# Antibody edits against an acyl carrier protein

The target is an acyl carrier protein from Clostridia: MMLTEIRTRIAQQLNIPVDNITADSKLVDDLKADSLDIVELVTSLEEEYNIEISDEDIKNIRTVGDVVRFIESK

The starting antibody Fv, with heavy (HC) and light (LC) chains each numbered sequentially: VH: QVQLVQSGAEVKKPGASVKVSCKAFGYTFRKHNIHWVRQAPGQGLEWVGWIKLLKGRTNYAQKFQGRVTMTRDTSISTAYMELSRLRSDDTAVYYCAREHTFGIYLDIWGQGTMVTVSS VL: DIQMTQSPSSVSASVGDRVTIACRASESIEHALNWYQQRPGKAPQLLIYAANKLHSGVPSRFSGSGSGTDFTLTINSLQPEDFATYYCQQVYSARSTFGGGTKLEIK

Backbone model:
Amino acid sequence: MMLTEIRTRIAQQLNIPVDNITADSKLVDDLKADSLDIVELVTSLEEEYNIEISDEDIKNIRTVGDVVRFIESK
Amino acid sequence: QVQLVQSGAEVKKPGASVKVSCKAFGYTFRKHNIHWVRQAPGQGLEWVGWIKLLKGRTNYAQKFQGRVTMTRDTSISTAYMELSRLRSDDTAVYYCAREHTFGIYLDIWGQGTMVTVSS
Amino acid sequence: DIQMTQSPSSVSASVGDRVTIACRASESIEHALNWYQQRPGKAPQLLIYAANKLHSGVPSRFSGSGSGTDFTLTINSLQPEDFATYYCQQVYSARSTFGGGTKLEIK
């Protein structure tokens, strides 16, 4: 369930087809997110899930699946 | 109180343009995308497009491509939709609606702006 | 663009009835489907998002189900305030689309 929500948010934010996004997709290398895209995504995740995402956490989040796993660990 | 307040009704002739405003109150404007949705009299809802308020990126329904422009002024928490080369079948109520910060759903709607296009 | 087809276009029902409304997508939208209620002369109001998640403040008699291409909205024990028009919306693609609507009328 959560994977679809995260994929659709990323797709809208980056203006790319949802079908091009999988759990293995790399946010920067594959999906071409820039630093402002990452900040915007992090902010929306923090508010939606009532969590804090530190700079150290961000270093360990490279794929869409990493985002899902990070949120689920909270 | 969280709300969206739209500009007043407009009467236009074919070939003219209209610019509808949508002012946000009670929340952090730039954190939410704004969608525009129209409804012709007695008809269903028709999605016009959205604007991302941070970067100003837009996406429009195909039938409006080239005729619609969505903009925003974050300093006054206001979004705009301009529709050009108006036709009689553009007569509709035009709604702005706020997208949630994460999920893609429209949780707050403006009151609507009636745009009438008649000769 | 992804087309959304609602059926029926209208339905007559009585207070206390159970009503189901269908929405079909022209291609899979997974569960990226919202439902809205619009009372006459009013702006639409969100009921359900992500196919089955109830928006805050929406009565529990409303429920949504489905995934992929086929979705339903169910209203259990219909109340007088539920007589309205209902719209589905896909938000899977960046170019969102609404269904044609279903008008729920008192019998």
């Amino acid at each position: 369930m959560m994977l679809t929500e995260i994929r659709t948010r990323i797709a809208q934010q980056l203006n790319i087809p949802v079908d091009n996004i999988t759990a293995d997709s790399k946010l920067v290398d594959d999906l071409k997110a820039d630093s402002l895209d990452i900040v915007e995504l992090v902010t929306s995740l923090e508010e939606e899930y009532n969590i804090e995402i530190s700079d150290e956490d961000i270093k360990n989040i490279r794929t869409v699946g990493d985002v899902v796993r990070f949120i689920e660990s909270k | 109180q969280v709300q969206l307040v739209q500009s007043g009704a407009e009467v236009k002739k074919p070939g003219a343009s209209v610019k509808v405003s949508c002012k946000a109150f009670g929340y952090t404007f730039r954190k939410h995308n704004i969608h525009w949705v129209r409804q012709a009299p007695g008809q269903g809802l028709e999605w016009v497009g959205w604007i991302k308020l941070l970067k100003g990126r837009t996406n429009y329904a195909q039938k409006f491509q080239g005729r619609v422009t969505m903009t925003r002024d974050t300093s006054i928490s206001t979004a705009y939709m301009e529709l050009s080369r108006l036709r009689s079948d553009d007569t509709a109520v035009y709604y702005c609606a706020r997208e949630h910060t994460f999920g893609i759903y429209l949780d707050i709607w403006g009151q609507g702006t009636m745009v009438t296009v008649s000769s | 663009d992804i087309q959304m087809t609602q059926s029926p276009s209208s339905v007559s029902a009585s207070v206390g009835d159970r009503v189901t409304i269908a929405c079909r997508a022209s291609e899979s939208i997974e569960h990226a489907l919202n439902w809205y209620q619009q009372r006459p002369g009013k702006a639409p109001q969100l009921l359900i998002y992500a196919a089955n998640k109830l928006h805050s403040g929406v009565p529990s008699r409303f429920s949504g189900s489905g995934s992929g291409t086929d979705f339903t909205l169910t209203i259990n024990s219909l109340q007088p305030e539920d007589f309205a028009t209902y719209y589905c919306q896909q938000v899977y693609s960046a170019r969102s689309t609404f269904g044609g609507g279903t008008k729920l009328e008192i019998k």

Every structure and binding outcome here is a computed prediction, not a measurement.

## Trial 1

Q: Should HC N59M/I104Y bind worse than its parent, the starting design?

A: Yes, it is predicted to bind far worse. In the parent, HC Asn59 hydrogen-bonds to target Asn15, and HC Ile104 rests against target Thr8, Arg9 and Gln12. The variant cannot be placed reliably, so crowding by tyrosine is only a guess.

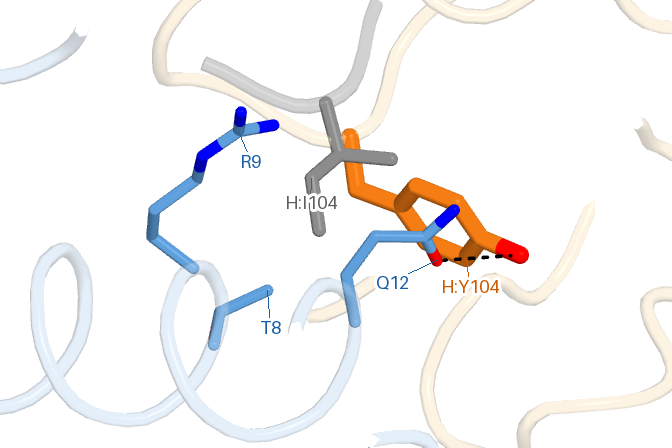
HC I104Y, with the old side chain gray, the new one orange, and target Thr8, Arg9 and Gln12 blue. In every panel, a dashed line is a polar contact in that particular model; only those that persist from model to model count as bonds in the text.

## Trial 2

Q: Would HC F102E with LC V91Q be a gain or a loss?

A: A large predicted loss. HC Phe102, in CDR-H3, nestles among target helix residues including Ile6, Leu45 and Tyr49, while LC Val91 only grazes target Thr8. No dependable structure emerges, but a charge probably suits that hydrophobic site poorly.

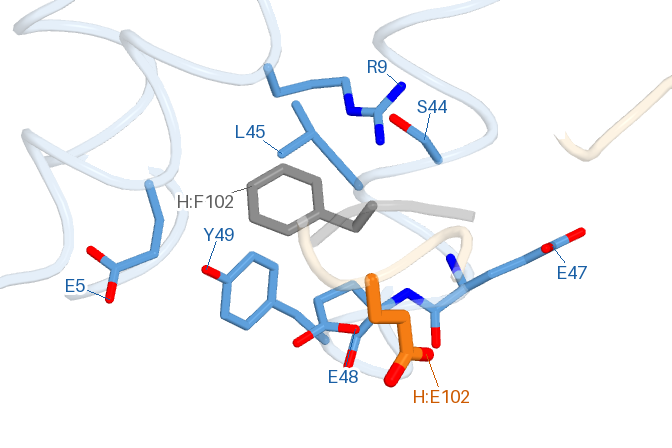
HC F102E overlaid on the parent's pose, near target Arg9, Leu45 and Tyr49.

## Trial 3

Q: If built, would HC I104Y with LC A50K beat the parent?

A: Probably not; it is expected to fall far short. LC Ala50 only brushes target Glu5, and the variant's placement is uncertain. Sharing HC I104Y with trial 1 casts suspicion on tyrosine without isolating it.

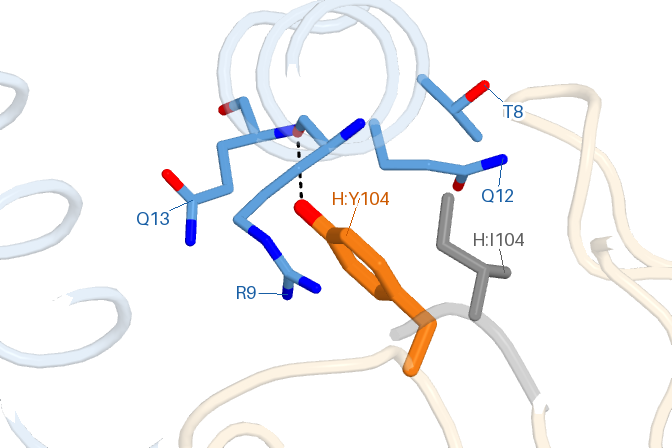
HC I104Y beside target Thr8, Arg9, Gln12 and Gln13.

## Trial 4

Q: Should HC K31R/G103M bind worse than the parent?

A: No, it is predicted to bind better, and becomes the parent. HC Arg31 keeps the salt bridge to target Glu47. HC Met103 trades glycine's backbone hydrogen bond to target Arg9 for packing against Glu5, and LC Tyr92 gains a hydrogen bond to target Arg7. The added packing may help, though either edit could be responsible.

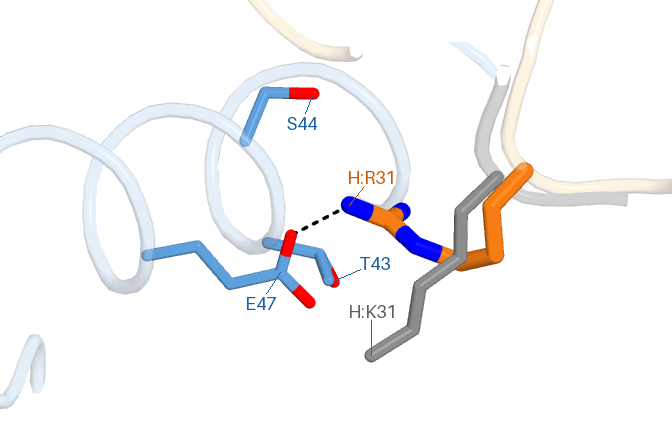
HC K31R beside target Thr43, Ser44 and Glu47.

## Trial 5

Q: Would HC K55F with LC H31K help or hurt binding?

A: It hurts predicted binding greatly. HC Phe55 lies against target Leu36, Val39 and Glu40 but forfeits lysine's salt bridges to Asp34 and Asp37. LC Lys31 loses histidine's hold on target Thr4 and Glu5. New contacts elsewhere apparently cannot compensate.

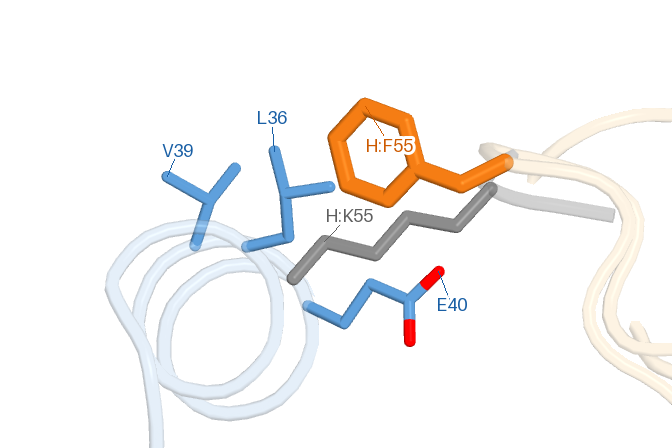
HC K55F near target Leu36, Val39 and Glu40, with the parent overlaid on the new pose.

## Trial 6

Q: Would HC E99W outperform the parent?

A: Probably not; modelled binding is far weaker. HC Glu99 forms a salt bridge with target Arg9 and a hydrogen bond with Gln12. The variant has no trustworthy pose, but bulky, neutral tryptophan cannot supply that charge pairing, a likely cause.

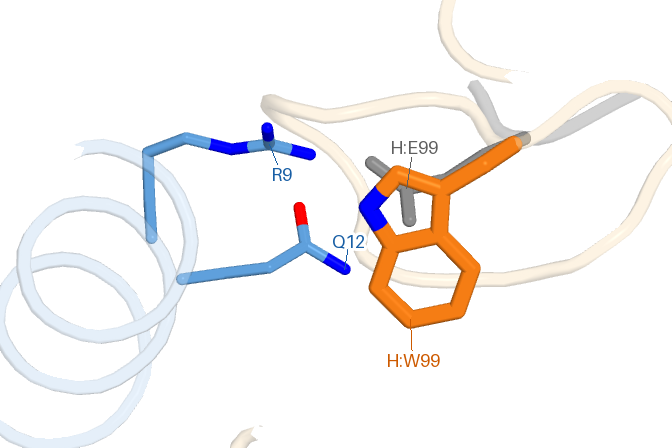
HC E99W overlaid on the parent's pose, near target Arg9 and Gln12.

## Trial 7

Q: Should HC F102V with LC Y92H weaken binding?

A: Yes, the prediction is far worse. LC Tyr92 hydrogen-bonds to target Arg7 and Asp19 and touches Val18. The new contacts are unresolved, though valine may be too small to fill HC Phe102's site.

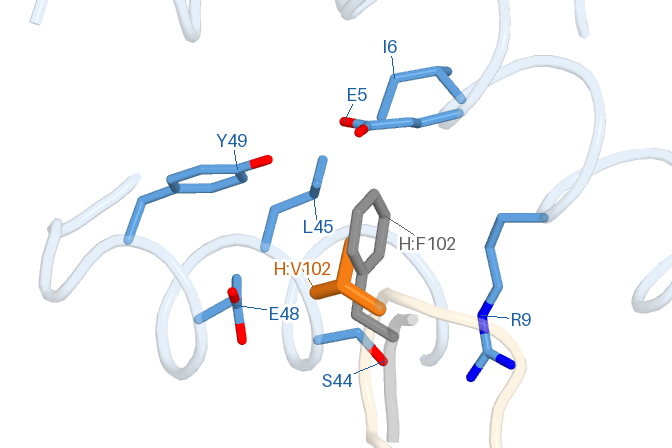
HC F102V among target Ile6, Arg9, Leu45 and Tyr49.

## Trial 8

Q: Is HC L54V with LC Y92R a gain or a loss?

A: A large computed loss. The shorter HC Val54 still meets target Glu40 but misses Leu36. LC Arg92 forms a salt bridge with target Asp19, yet brings positive charge near Arg7. Lost packing and repulsion may both contribute.

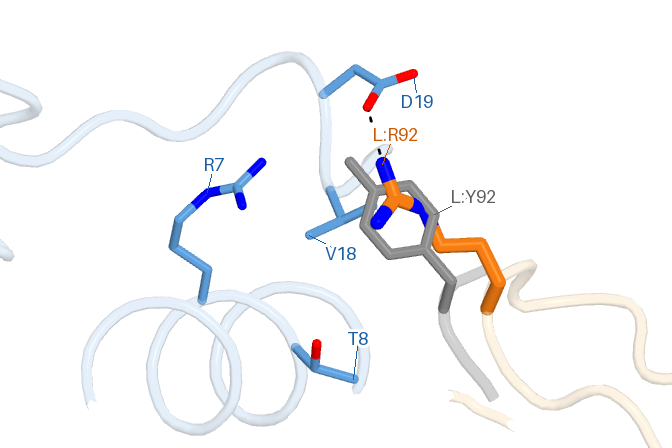
LC Y92R beside target Arg7, Val18 and Asp19.

## Trial 9

Q: If built, would HC M103K with LC Y92Q beat the parent?

A: Probably not; it is predicted to trail badly. HC Lys103 exchanges packing on target Glu5 for a salt bridge to Glu48. LC Gln92 keeps target Val18 but loses tyrosine's hydrogen bonds, and LC Glu30 lets go of target Thr4. The new charge pair seems insufficient to offset these changes.

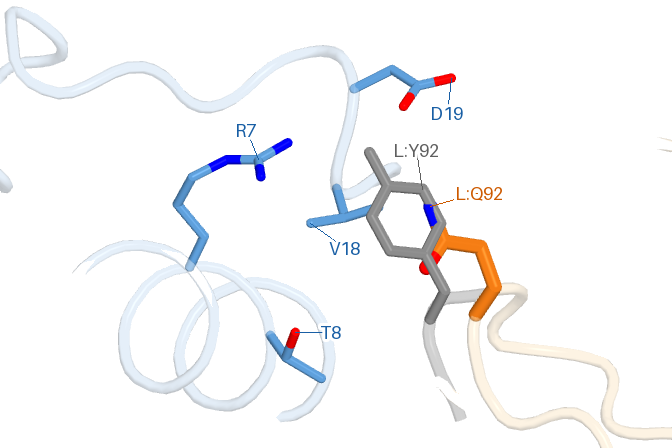
LC Y92Q beside target Arg7, Val18 and Asp19.

## Trial 10

Q: Should HC N33T/K52N bind worse than the parent?

A: No, it is expected to bind far better, and both edits carry forward. HC Thr33 keeps the hydrogen bond to target Gln12 and adds packing there. HC Asn52 gives up a salt bridge to target Glu40 but removes a positive charge near Arg9, and HC Arg31 now pairs with that glutamate. Relieved repulsion and a snugger fit are both plausible causes.

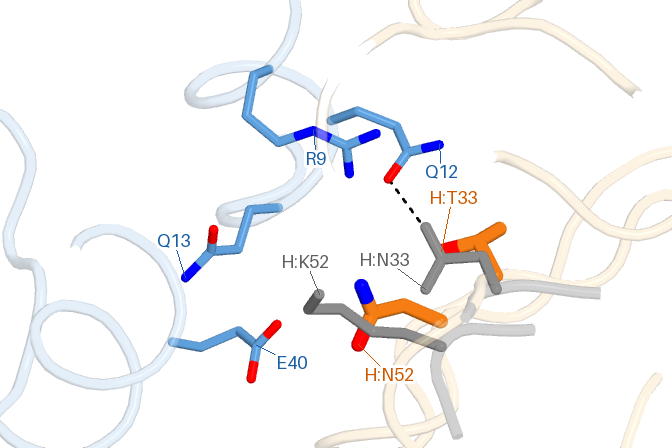
HC N33T/K52N with target Arg9, Gln12, Gln13 and Glu40.

## Trial 11

Q: Would LC A94V be a gain or a loss?

A: A predicted gain, making this the parent. In CDR-L3, Ala94 scarcely reaches target Asn15, whereas valine settles against target Ala11. The larger side chain probably helps by burying more nonpolar surface.

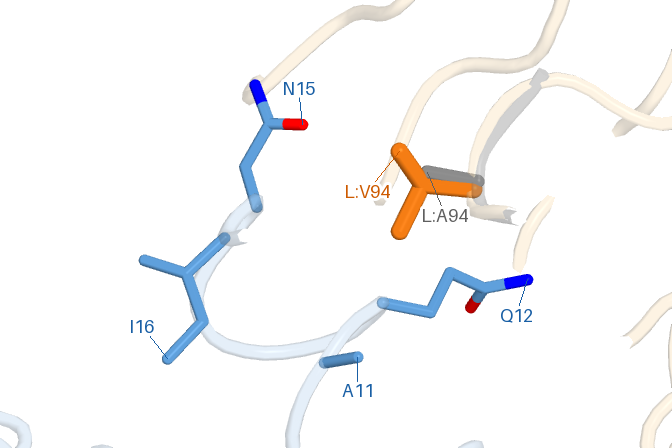
LC A94V beside target Ala11 and Asn15.

## Trial 12

Q: Would HC W50H with LC H31L outperform the parent?

A: Probably not; it is predicted to fall short. HC His50 replaces tryptophan's packing against target Gln12 and Asn15 with a hydrogen bond to Gln12. LC Leu31 touches only target Met1, losing histidine's hydrogen bonds to that residue's backbone and to target Glu5. Either loss could matter.

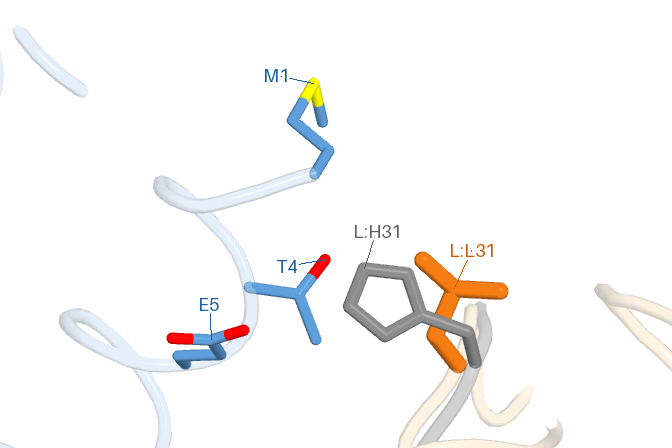
LC H31L beside target Met1, Thr4 and Glu5.

## Trial 13

Q: Should HC W50Q with LC A32H bind worse than the parent?

A: Yes, modelled binding is far worse. LC His32 adds hydrogen bonds and packing at target Thr4 and Thr8, where alanine made little contact. HC Gln50 hydrogen-bonds to target Gln12 but loses tryptophan's packing. Together with trial 12, this suggests the broad ring matters.

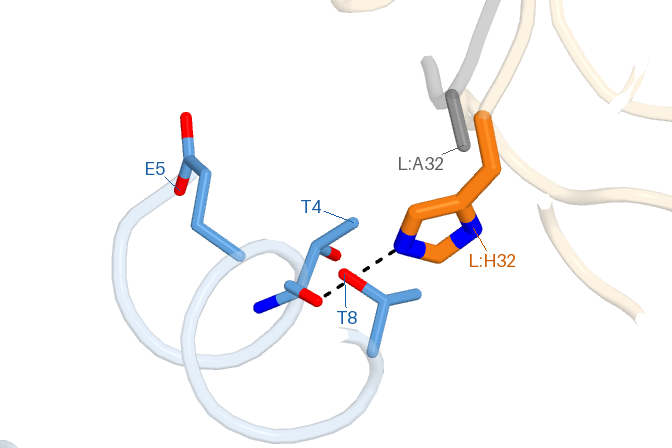
LC A32H beside target Thr4, Glu5 and Thr8.

## Trial 14

Q: Would HC T58Q with LC Y92L help or hurt?

A: Neither; predicted binding is about the same, and the parent stays. HC 58 bonds to target Asn15 through its backbone with either side chain. LC Leu92 loses tyrosine's hydrogen bonds but still touches target Val18. Arginine and glutamine touch it too, so leucine's hydrophobicity may be the difference, although partner edits cloud the comparison.

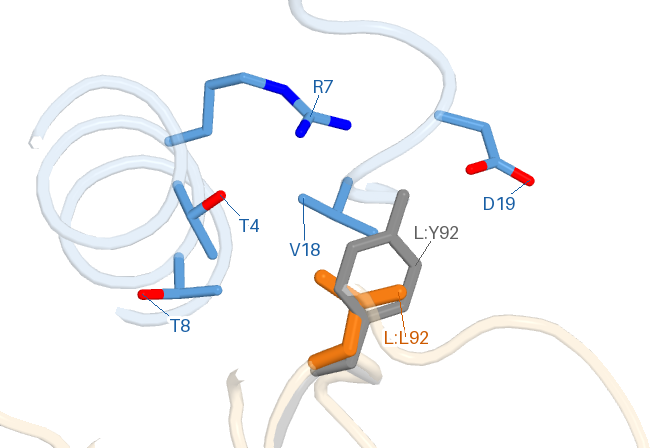
LC Y92L beside target Arg7, Val18 and Asp19.

## Trial 15

Q: If built, would HC L54M beat the parent?

A: Probably not; they are predicted to be even, so the parent stays. Methionine covers target Leu36 and Glu40 as leucine does, apparently providing the reach that valine lacks.

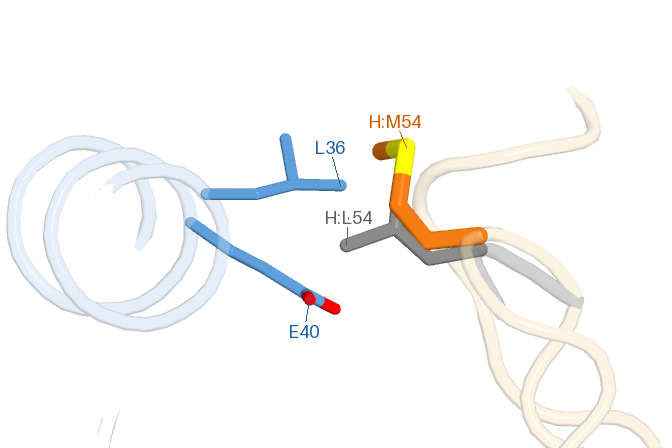
HC L54M beside target Leu36 and Glu40.

## Trial 16

Q: Should LC A32T weaken binding?

A: No, expected binding is about the same, and the edit is not kept. Threonine only skims target Thr4 and Thr8, seemingly adding little over alanine.

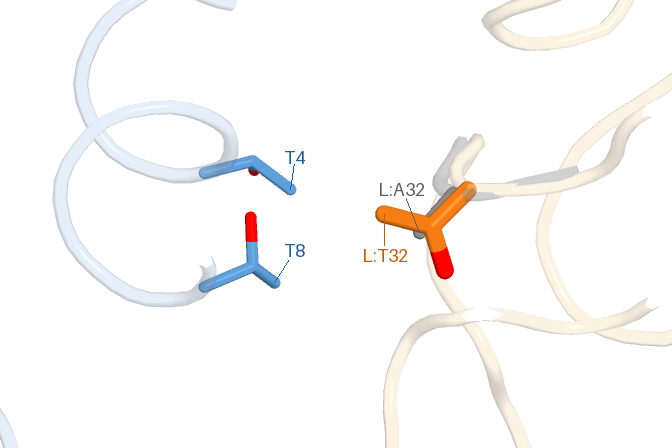
LC A32T beside target Thr4 and Thr8.

## Trial 17

Q: Is HC M103R a gain or a loss?

A: Neither is predicted, and methionine stays. Arginine forms salt bridges with target Glu5 and Glu48, but hydrogen bonds to target Arg9, Gln12 and Ser44 disappear elsewhere, perhaps cancelling the benefit.

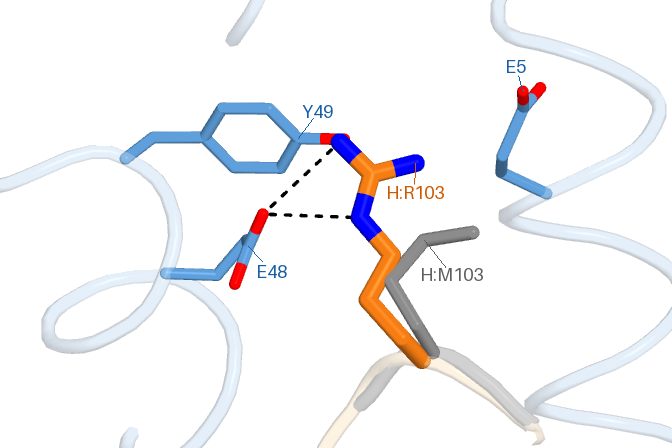
HC M103R beside target Glu5, Glu48 and Tyr49.

## What the predictions favor

The best design, from trial 11, carries HC K31R/N33T/K52N/G103M and LC A94V, and is predicted to bind far better than the start.

Its sequence: VH: QVQLVQSGAEVKKPGASVKVSCKAFGYTFRRHTIHWVRQAPGQGLEWVGWINLLKGRTNYAQKFQGRVTMTRDTSISTAYMELSRLRSDDTAVYYCAREHTFMIYLDIWGQGTMVTVSS VL: DIQMTQSPSSVSASVGDRVTIACRASESIEHALNWYQQRPGKAPQLLIYAANKLHSGVPSRFSGSGSGTDFTLTINSLQPEDFATYYCQQVYSVRSTFGGGTKLEIK

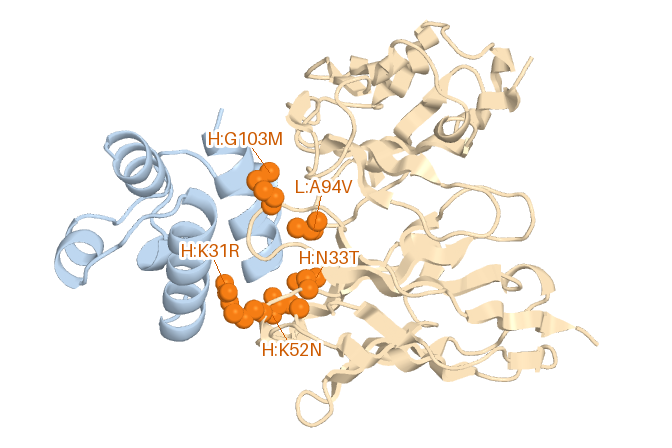
The final complex, with the target pale blue, the binder pale orange and side chains changed from the start as orange spheres.

The predictions favor a CDR-H3 with acidic HC Glu99 against target Arg9, aromatic HC Phe102 among the helices, and aliphatic HC Ile104. Around it, they favor HC Trp50's broad ring, leucine or methionine at HC 54, positive HC Lys55 by target Asp34 and Asp37, and hydrogen-bonding LC His31. Tyrosine or leucine suits LC 92, and valine suits LC 94. HC Thr33 with Asn52, and HC Arg31 with Met103, are favored as pairs.

They disfavor tryptophan at HC 99 and, less certainly because those edits come paired, a charged or small residue at HC 102, tyrosine at HC 104, and positive charge beside target Arg7 or Arg9. Extra salt bridges or hydrogen bonds do not reliably improve predicted binding when existing contacts are lost in exchange.